Interviewer: The target is a polymerase nucleotidyl transferase domain-containing protein from Flavobacterium.

Target sequence: MEVNIINEIKTIAERYCDHSFFVFGSYITNGKTYGDIDILIIYKTIDHIEQIRRDFQKINSYEIFHLMFLSYEEEEEIKFIKKVEAVDISGNWQL

Starting nanobody, numbered sequentially: EVQLQASGGGFVQPGGSLRLSCAASGYSISNYYIGWFRQAPGKEREFVSAIRGSGSPFTYYADSVKGRFTISRDNSKNTVYLQMNSLRAEDTATYYCAPLGGGGFSSRRGRADYWGQGTQVTVSS

Backbone model:
């Protein structure tokens, strides 16, 4: 079941090849048990944010997704990925 | 239109404390990460802190404020707070709050309808 939810997230990520998708928070620390899932999206195009939210809402799951959006420039300033040990699930992150 | 209103600023001596409020209208904070930002005269707006709007509170802090500032929320009031302790002169700025899930702060620079007026914090002896 955990594998199915990750695959659904990856399917969404494939629609936005200029964006990078990460998982962080309790999903990582709780051994991938179901509950809240924190998703970080590093975006290039701000216009896609609301469509990405809608795409996650369509996932047939009891999980609650918490989406955080940062541009590449904002991630460089905040350094969120490293500080929360976010896991790249899209394979699009280039540093 | 979605609105976030920051308030609670003022004048304080170094070492003092203030608590800022960010009240949202037009949407629920539970759907977003909410961030605090600040801008000092002549500087770019910078990130201060963020909190997850629902569930267990996930919080994140810029290094310059970690250990001194605490972000919190009250979902029944649709409000986010920033408790600022051990204030320093370099904390002097206009403070703003904004959703992180509704668009990035760098891409919305200069949009008054996004940032609002903010609330002034002045730390001076």
């Amino acid at each position: 079941m955990e594998v199915n939810i990750i695959n659904e997230i990856k399917t969404i990520a494939e629609r936005y090849c200029d964006h990078s998708f990460f998982v962080f928070g309790s999903y990582i620390t709780n051994g991938k048990t179901y509950g809240d899932i924190d998703i970080l999206i590093i975006y290039k195009t701000i216009d896609h944010i609301e469509q990405i939210r809608r795409d996650f809402q369509k996932i047939n799951s009891y999980e609650i997704f918490h989406l955080m959006f940062l541009s590449y420039e904002e991630e460089e300033e905040i350094k969120f990925i490293k500080k929360v040990e976010a896991v790249d699930i899209s394979g699009n992150w280039q540093l | 239109e979605v609105q976030l209103q920051a308030s609670g600023g003022g004048f304080v001596q170094p070492g003092g404390s203030l608590r800022l409020s960010c009240a949202a209208s037009g949407y629920s904070i539970s759907n977003y990460y909410i961030g605090w930002f600040r801008q000092a005269p002549g500087k770019e707006r910078e990130f201060v802190s963020a909190i997850r709007g629902s569930g267990s509170p996930f919080t994140y802090y810029a290094d310059s404020v970690k250990g001194r500032f605490t972000i919190s929320r009250d979902n029944s009031k649709n409000t986010v707070y920033l408790q600022m302790n051990s204030l320093r002169a370099e904390d002097t700025a206009t403070y703003y709050c904004a959703p992180l899930g509704g668009g990035g702060f760098s891409s919305r620079r200069g949009r008054a309808d996004y940032w609002g007026q903010g609330t002034q914090v002045t730390v001076s002896s």

Designer: All structures and binding outcomes here come from computation, not measurement.

Interviewer: Imagine a mutant differing from the starting nanobody only by N31F. How would its affinity compare?

Designer: Predicted affinity is lower. Asn31, in CDR1, makes a backbone hydrogen bond to the target's Arg53, whereas Phe31 only grazes that residue. The ring apparently gains nothing to offset the lost bond.

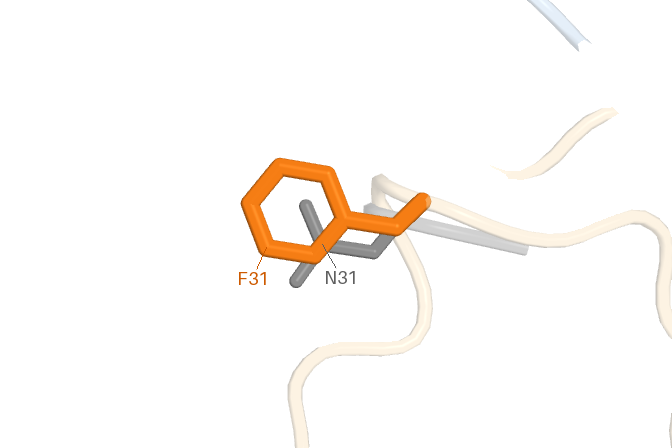
N31F, with the old side chain gray and the new one orange; target residues, blue in these close-ups, are too distant to appear here. Dashes in these pictures mark polar contacts in a single prediction; the text goes by what most predictions agree on, which may be fewer bonds.

Interviewer: Is G104P better, worse or the same?

Designer: Far worse, by prediction. Gly104, in CDR3, bonds through its backbone to the target's Tyr43, and with proline no reliable pose emerges. Proline restricts the backbone and lacks an amide hydrogen, so the loop may need glycine's freedom.

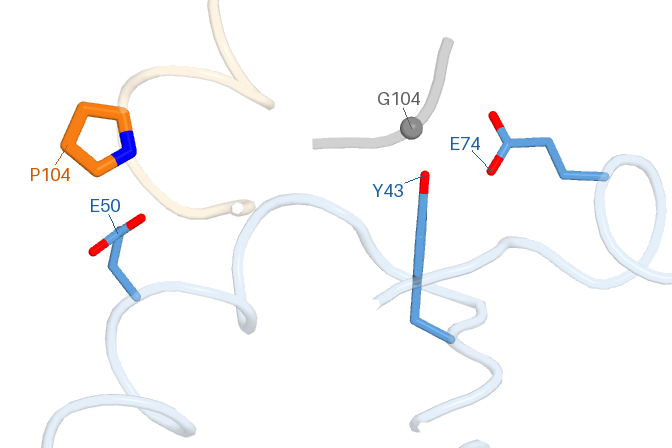
G104P, laid onto the earlier pose, with target Tyr43, Glu50 and Glu74.

Interviewer: Does a mutant with Y33F, R52F and G101N bind more tightly?

Designer: No, modelled binding is weaker. In CDR1, Phe33 lacks the hydroxyl for tyrosine's hydrogen bond to the target's Asp38. In CDR2, Phe52 cannot keep arginine's salt bridge to the same aspartate. Asn101 gains a backbone bond to target Arg53, but stripping Asp38 of both partners plausibly costs more. The replacements cannot be judged separately here.

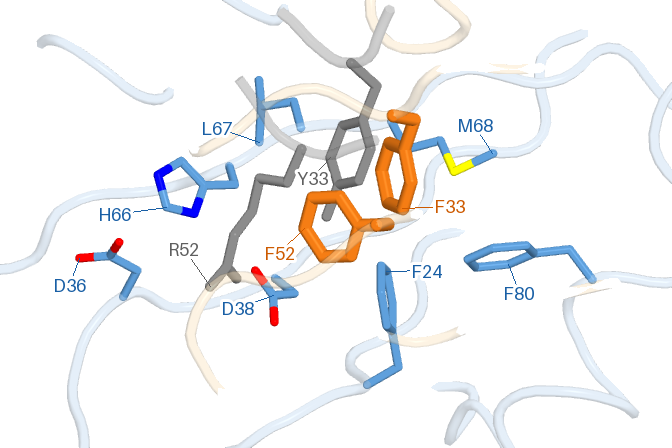
Y33F and R52F, with target residues including Phe24, Asp38 and Met68.

Interviewer: Would you classify binding with G102I as increased, decreased or unchanged?

Designer: Increased, in the prediction, so this becomes the reference. Gly102 has no steady contact, while Ile102 brushes the target's Ile46, and the binder's Gly104 gains a backbone bond to target Glu74. With so little direct contact, the branched side chain may help by shaping CDR3.

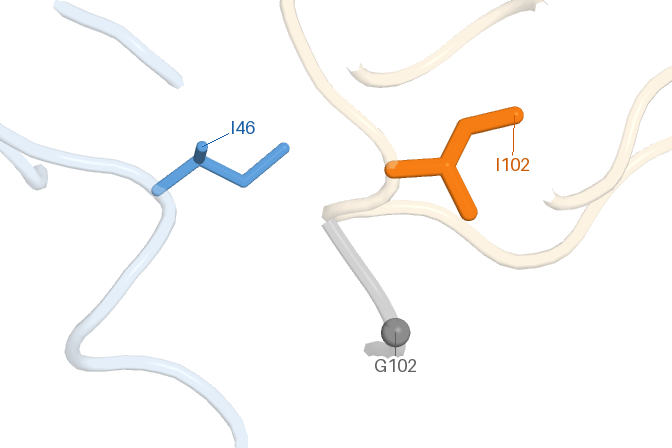
G102I beside target Ile46, with the old binder laid onto the new pose.

Interviewer: How does binding shift, if at all, with S56N, L100F and R108Y?

Designer: The prediction shifts upward, and all three join Ile102 in the reference. Phe100 extends leucine's hydrophobic contact with the target's Met68 to Leu70. Tyr108, where arginine had no steady partner, lies against target Glu74, Glu77 and Ile78 and hydrogen-bonds to Glu77. Asn56 merely skims target Asp36.

The binder's Gly101 also gains a backbone-to-backbone bond with target Phe69, although CDR1 lets go of Arg53 and Gly104 of Glu74. No single replacement can take the credit.

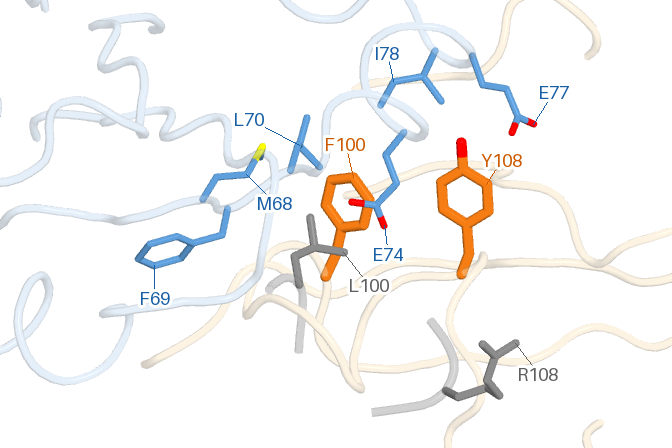
L100F and R108Y, with target Met68, Phe69, Leu70, Glu74, Glu77 and Ile78.

Interviewer: Suppose the reference acquires Y33W, G55S and S107A. How does affinity compare?

Designer: It is predicted to be far lower. Tyr33 hydrogen-bonds to the target's Asp38 and His66 backbone. Trp33 still meets target Phe24 and Met68 but makes neither bond. Ala107 loses serine's bond to target Glu74, and Ser55 has no steady contact. The pose moves, drawing the binder's Phe58 off target Phe80 and Val84. Tryptophan's bulk is one possible cause.

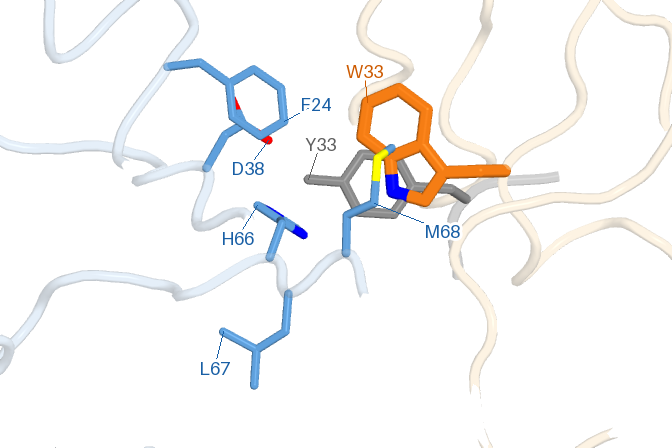
Y33W, with target Phe24, Asp38, His66, Leu67 and Met68.

Interviewer: Is the combination of R52I, F58M and G104T better, worse or the same?

Designer: Far worse in the model, with no dependable pose. In the reference, Arg52 forms salt bridges with the target's Asp36 and Asp38, Phe58 rests on target Phe24, Phe80 and Val84, and Gly104 bonds to target Tyr43. Removing a charge, a ring and a flexible residue together could undermine all three sites.

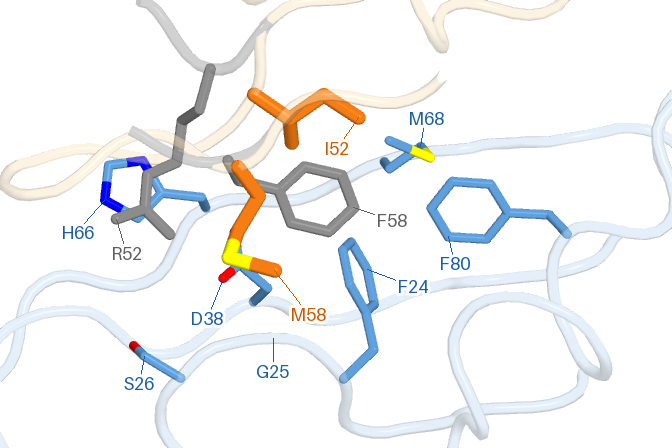
R52I and F58M, laid onto the earlier pose, with target residues including Phe24, Asp38 and Phe80.

Interviewer: Does S107Y bind more tightly?

Designer: No, predicted binding is essentially unchanged, so the reference stays. Tyr107 gives up serine's hydrogen bond to the target's Glu74 and finds no steady partner, while the binder's Ile102 gains a backbone bond to target Arg53. The serine's bond seems dispensable, or at least easily offset.

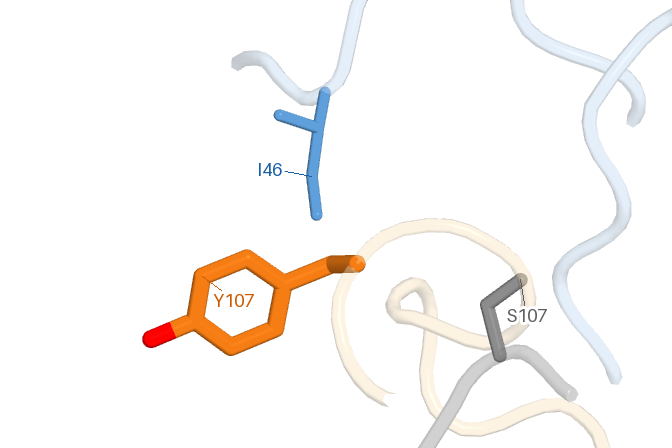
S107Y, with target Ile46 and the old binder laid onto the new pose.

Interviewer: How would you classify the effect of Y33P?

Designer: As a large predicted decrease, with no trustworthy pose. Proline cannot reproduce tyrosine's broad contact with the target's Phe24, His66 and Met68, or its hydroxyl's bonding. It may also distort the end of CDR1.

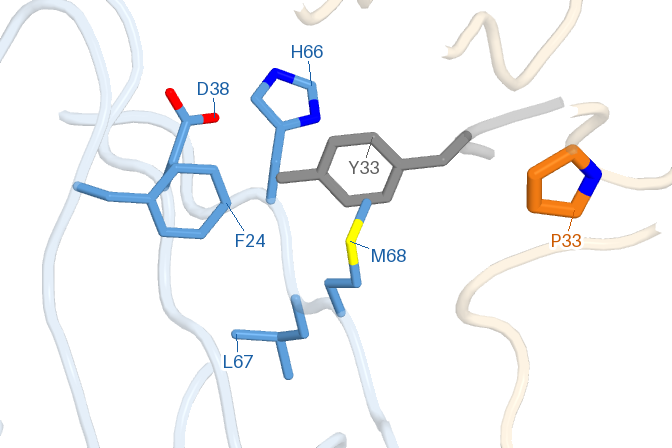
Y33P, with target Phe24, Asp38, His66, Leu67 and Met68.

Interviewer: Which way, if any, does R52T move binding?

Designer: Sharply downward, in the prediction. Short, neutral threonine loses the salt bridges to the target's Asp36 and Asp38. The pose shifts, and the binder's Phe58 leaves its hydrophobic patch, while Phe100 picks up target Ile78 and Phe80. Arginine's reach and charge appear to hold the whole binder in register.

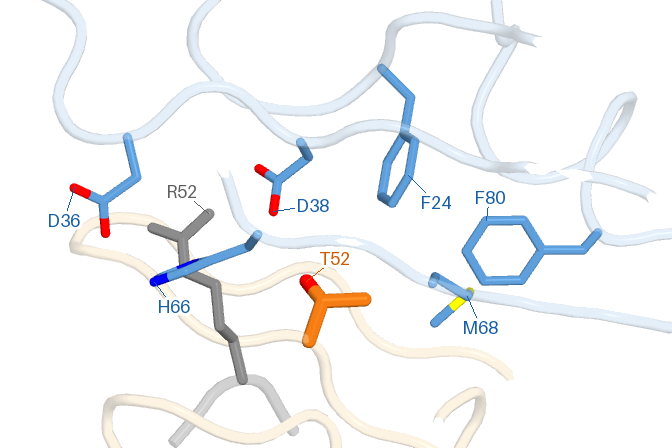
R52T, with target residues including Asp36, Asp38 and His66.

Interviewer: Imagine changing only S54N. How would affinity compare?

Designer: Computed affinity is far lower. Ser54, in CDR2, lightly touches the target's His66, and Asn54 lightly touches both His66 and Asp36. These contacts do not explain so large a drop.

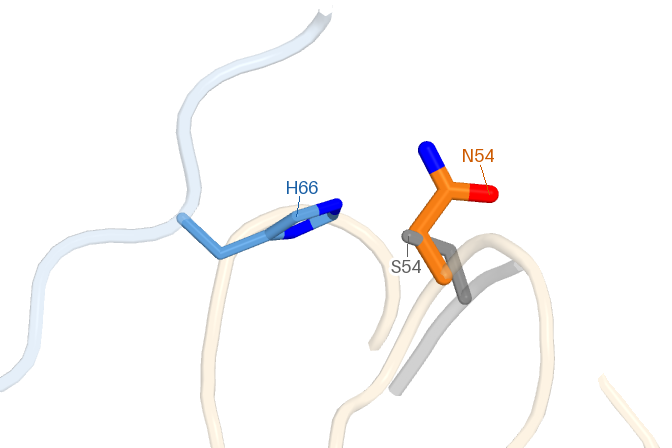
S54N beside target His66.

Interviewer: Is a mutant with Y33L, G101Y and G103F better, worse or the same?

Designer: It is predicted to be far worse, and its placement is uncertain. Leu33 cannot supply tyrosine's hydrogen bonds. Gly101 bonds to the backbone of the target's Phe69, and Gly103 lies near target Tyr43, Ile46, Ile49 and Phe69, so two added rings might crowd this stretch of CDR3.

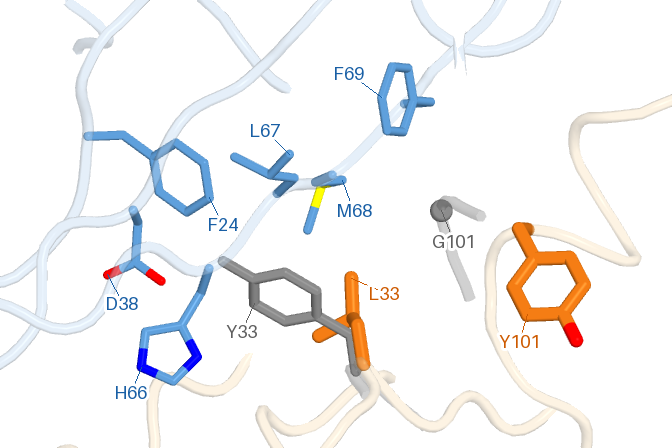
Y33L and G101Y, laid onto the earlier pose, with target residues including Asp38, Met68 and Phe69.

Interviewer: Does G101L alone bind more tightly?

Designer: No, modelled binding is much weaker. Leu101 lies against the target's Arg53 and Phe69, and the binder's Gly103 gains a backbone bond to target Tyr43, but the backbone pairing with Phe69 disappears. I infer that glycine permits a close approach worth more than the extra side-chain contact.

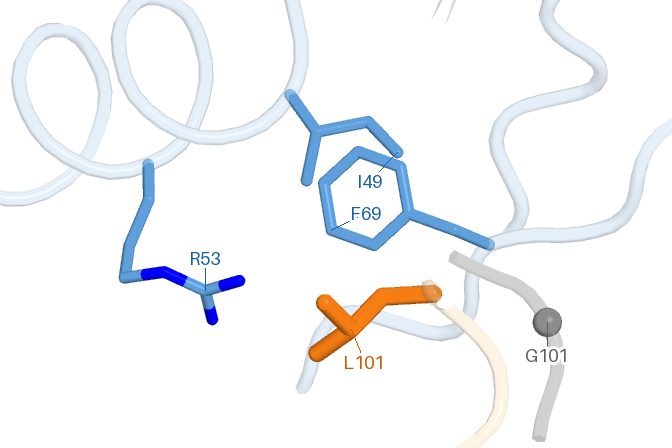
G101L, with target Ile49, Arg53 and Phe69 and the old binder laid onto the new pose.

Interviewer: With Y33Q, is binding increased, decreased or unchanged?

Designer: Greatly decreased, by prediction, and no convincing pose forms. Glutamine can hydrogen-bond, but it has no ring to lay against the target's Phe24 and Met68. Polarity alone seems insufficient at this position.

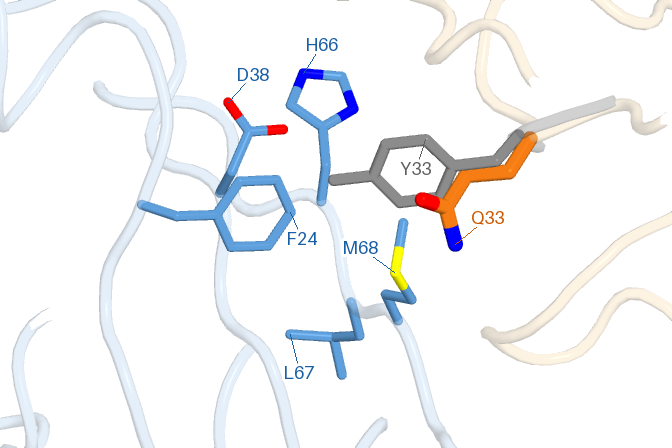
Y33Q, laid onto the earlier pose, with target Phe24, Asp38, His66, Leu67 and Met68.

Interviewer: How does binding shift with Y33A, S54N and I102V together?

Designer: The prediction falls steeply, leaving the pose unresolved. Ala33 removes both ring and hydroxyl, and Val102 shortens a side chain that only skims the target's Ile49, Arg53 and Phe69. Since S54N causes a large drop alone, this says little about valine.

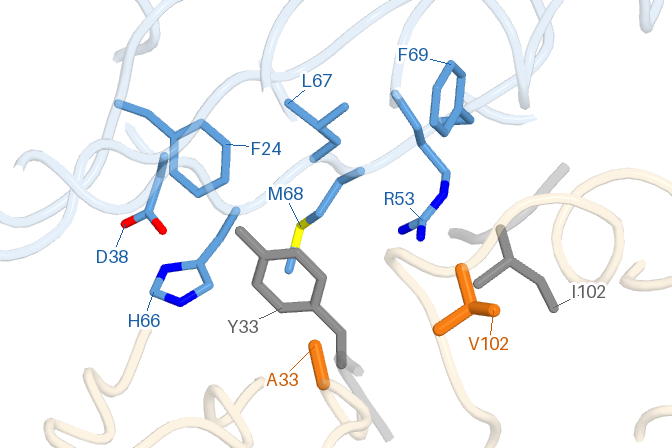
Y33A and I102V, with target residues including Phe24, Asp38, Arg53 and Phe69.

Interviewer: Picture a mutant carrying Y33F, G101D and R109G. How does its affinity compare?

Designer: Expected affinity is far lower. Phe33 keeps the ring contacts but loses the hydrogen bonds. Asp101 gains a salt bridge to the target's Arg53 but forfeits the backbone bond to Phe69. Gly109 loses arginine's salt bridge to target Glu77, which now sits near the binder's like-charged Glu46. The new ion pair apparently cannot repay these combined losses.

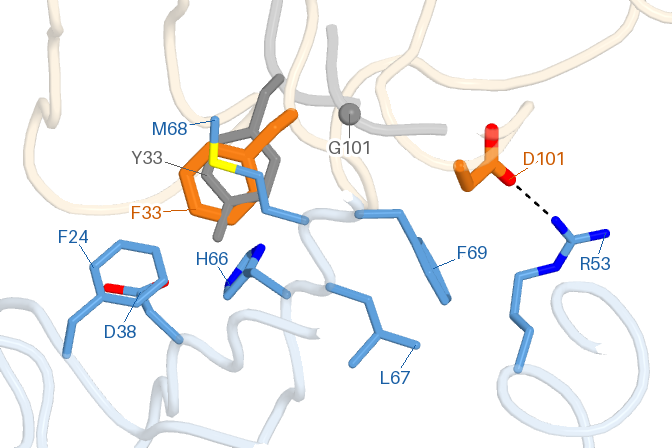
Y33F and G101D, with target residues including Asp38, Arg53, His66 and Phe69.

Interviewer: Are F100V, G101Y and G104I together better, worse or the same?

Designer: Far worse, according to the model, which settles on no credible pose. Valine offers less surface to the target's Met68 and Leu70, and bulky residues replace both glycines that bond to target Phe69 and Tyr43. That fits a need for glycine, without isolating any one cause.

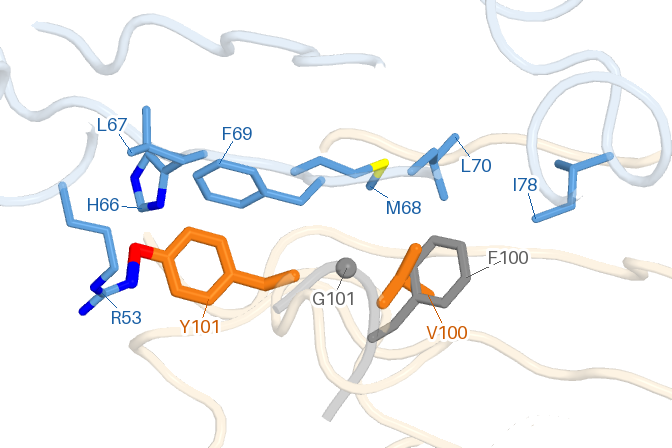
G101Y and F100V, with target residues including Met68, Phe69 and Leu70.

Interviewer: Does F58V bind more tightly?

Designer: No, predicted binding is much weaker. Valine loses the ring's contacts with the target's Phe24, Phe80 and Val84, and the binder's framework Tyr60 loses its hold on target Ile78. CDR1 regains target Arg53, but that does not compensate. Valine is hydrophobic too, so size and shape probably matter here.

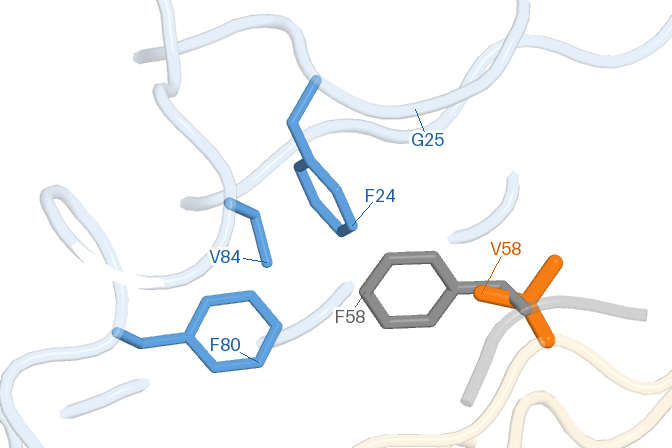
F58V, with target Phe24, Gly25, Phe80 and Val84.

Interviewer: Would you classify binding with Y108H as increased, decreased or unchanged?

Designer: About unchanged in the prediction, so the reference stays. His108 loses tyrosine's contacts with the target's Glu74, Glu77 and Ile78, and the binder's Gly101 loses its bond to target Phe69. Meanwhile its Phe105 meets Ile78, and CDR1 returns to target Arg53. These exchanges may balance, suggesting that Tyr108 is not essential.

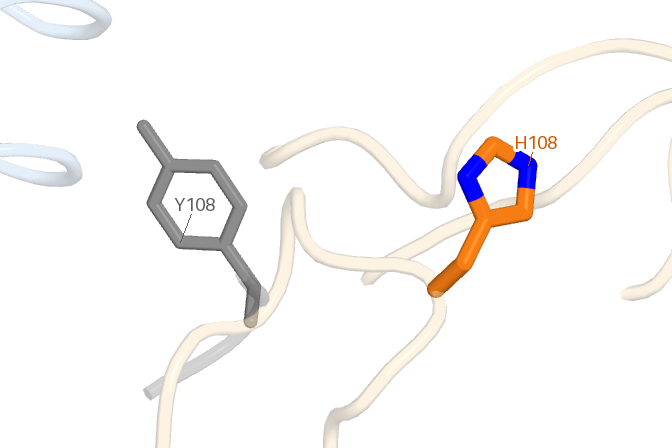
Y108H, with the old binder laid onto the new pose and no target residue close enough to draw.

Interviewer: Which design is best overall?

Designer: The one carrying S56N, L100F, G102I and R108Y. It is predicted to bind far better than the start, with moderate confidence in its interface.

Final sequence: EVQLQASGGGFVQPGGSLRLSCAASGYSISNYYIGWFRQAPGKEREFVSAIRGSGNPFTYYADSVKGRFTISRDNSKNTVYLQMNSLRAEDTATYYCAPFGIGGFSSYRGRADYWGQGTQVTVSS

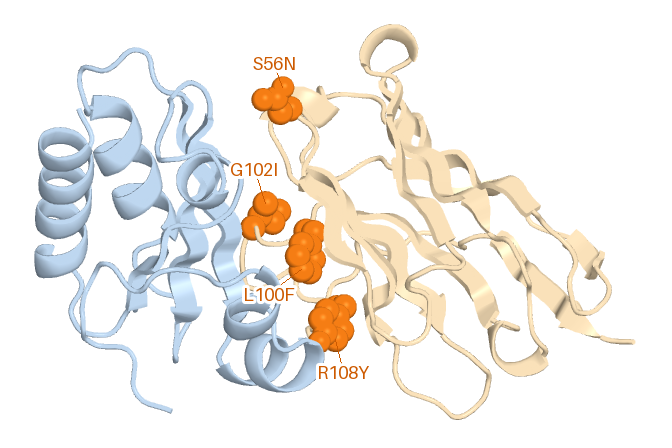
The final complex, with the target pale blue, the binder pale orange and the replaced side chains as orange spheres.

Interviewer: What does this target want from a binder?

Designer: The predictions favor Tyr33, offering a ring to the target's Phe24 and Met68 and a hydroxyl to Asp38; a long, positive Arg52 for target Asp36 and Asp38; and a large hydrophobic Phe58 for target Phe24, Phe80 and Val84. Framework Phe47, Tyr60 and Asp63, never varied, add contacts around target Ile78 and Lys83.

In CDR3, they favor glycines at 101 and 104 for backbone bonding, along with Ile102. Phe100 suits the target's Met68 and Leu70, and Arg109 complements its Glu77, though neither is tested alone. Positions 107 and 108 tolerate the alternatives tried.

They disfavor replacing Tyr33, neutralizing Arg52, shrinking Phe58, putting asparagine at 54, and crowding or stiffening those two glycine positions.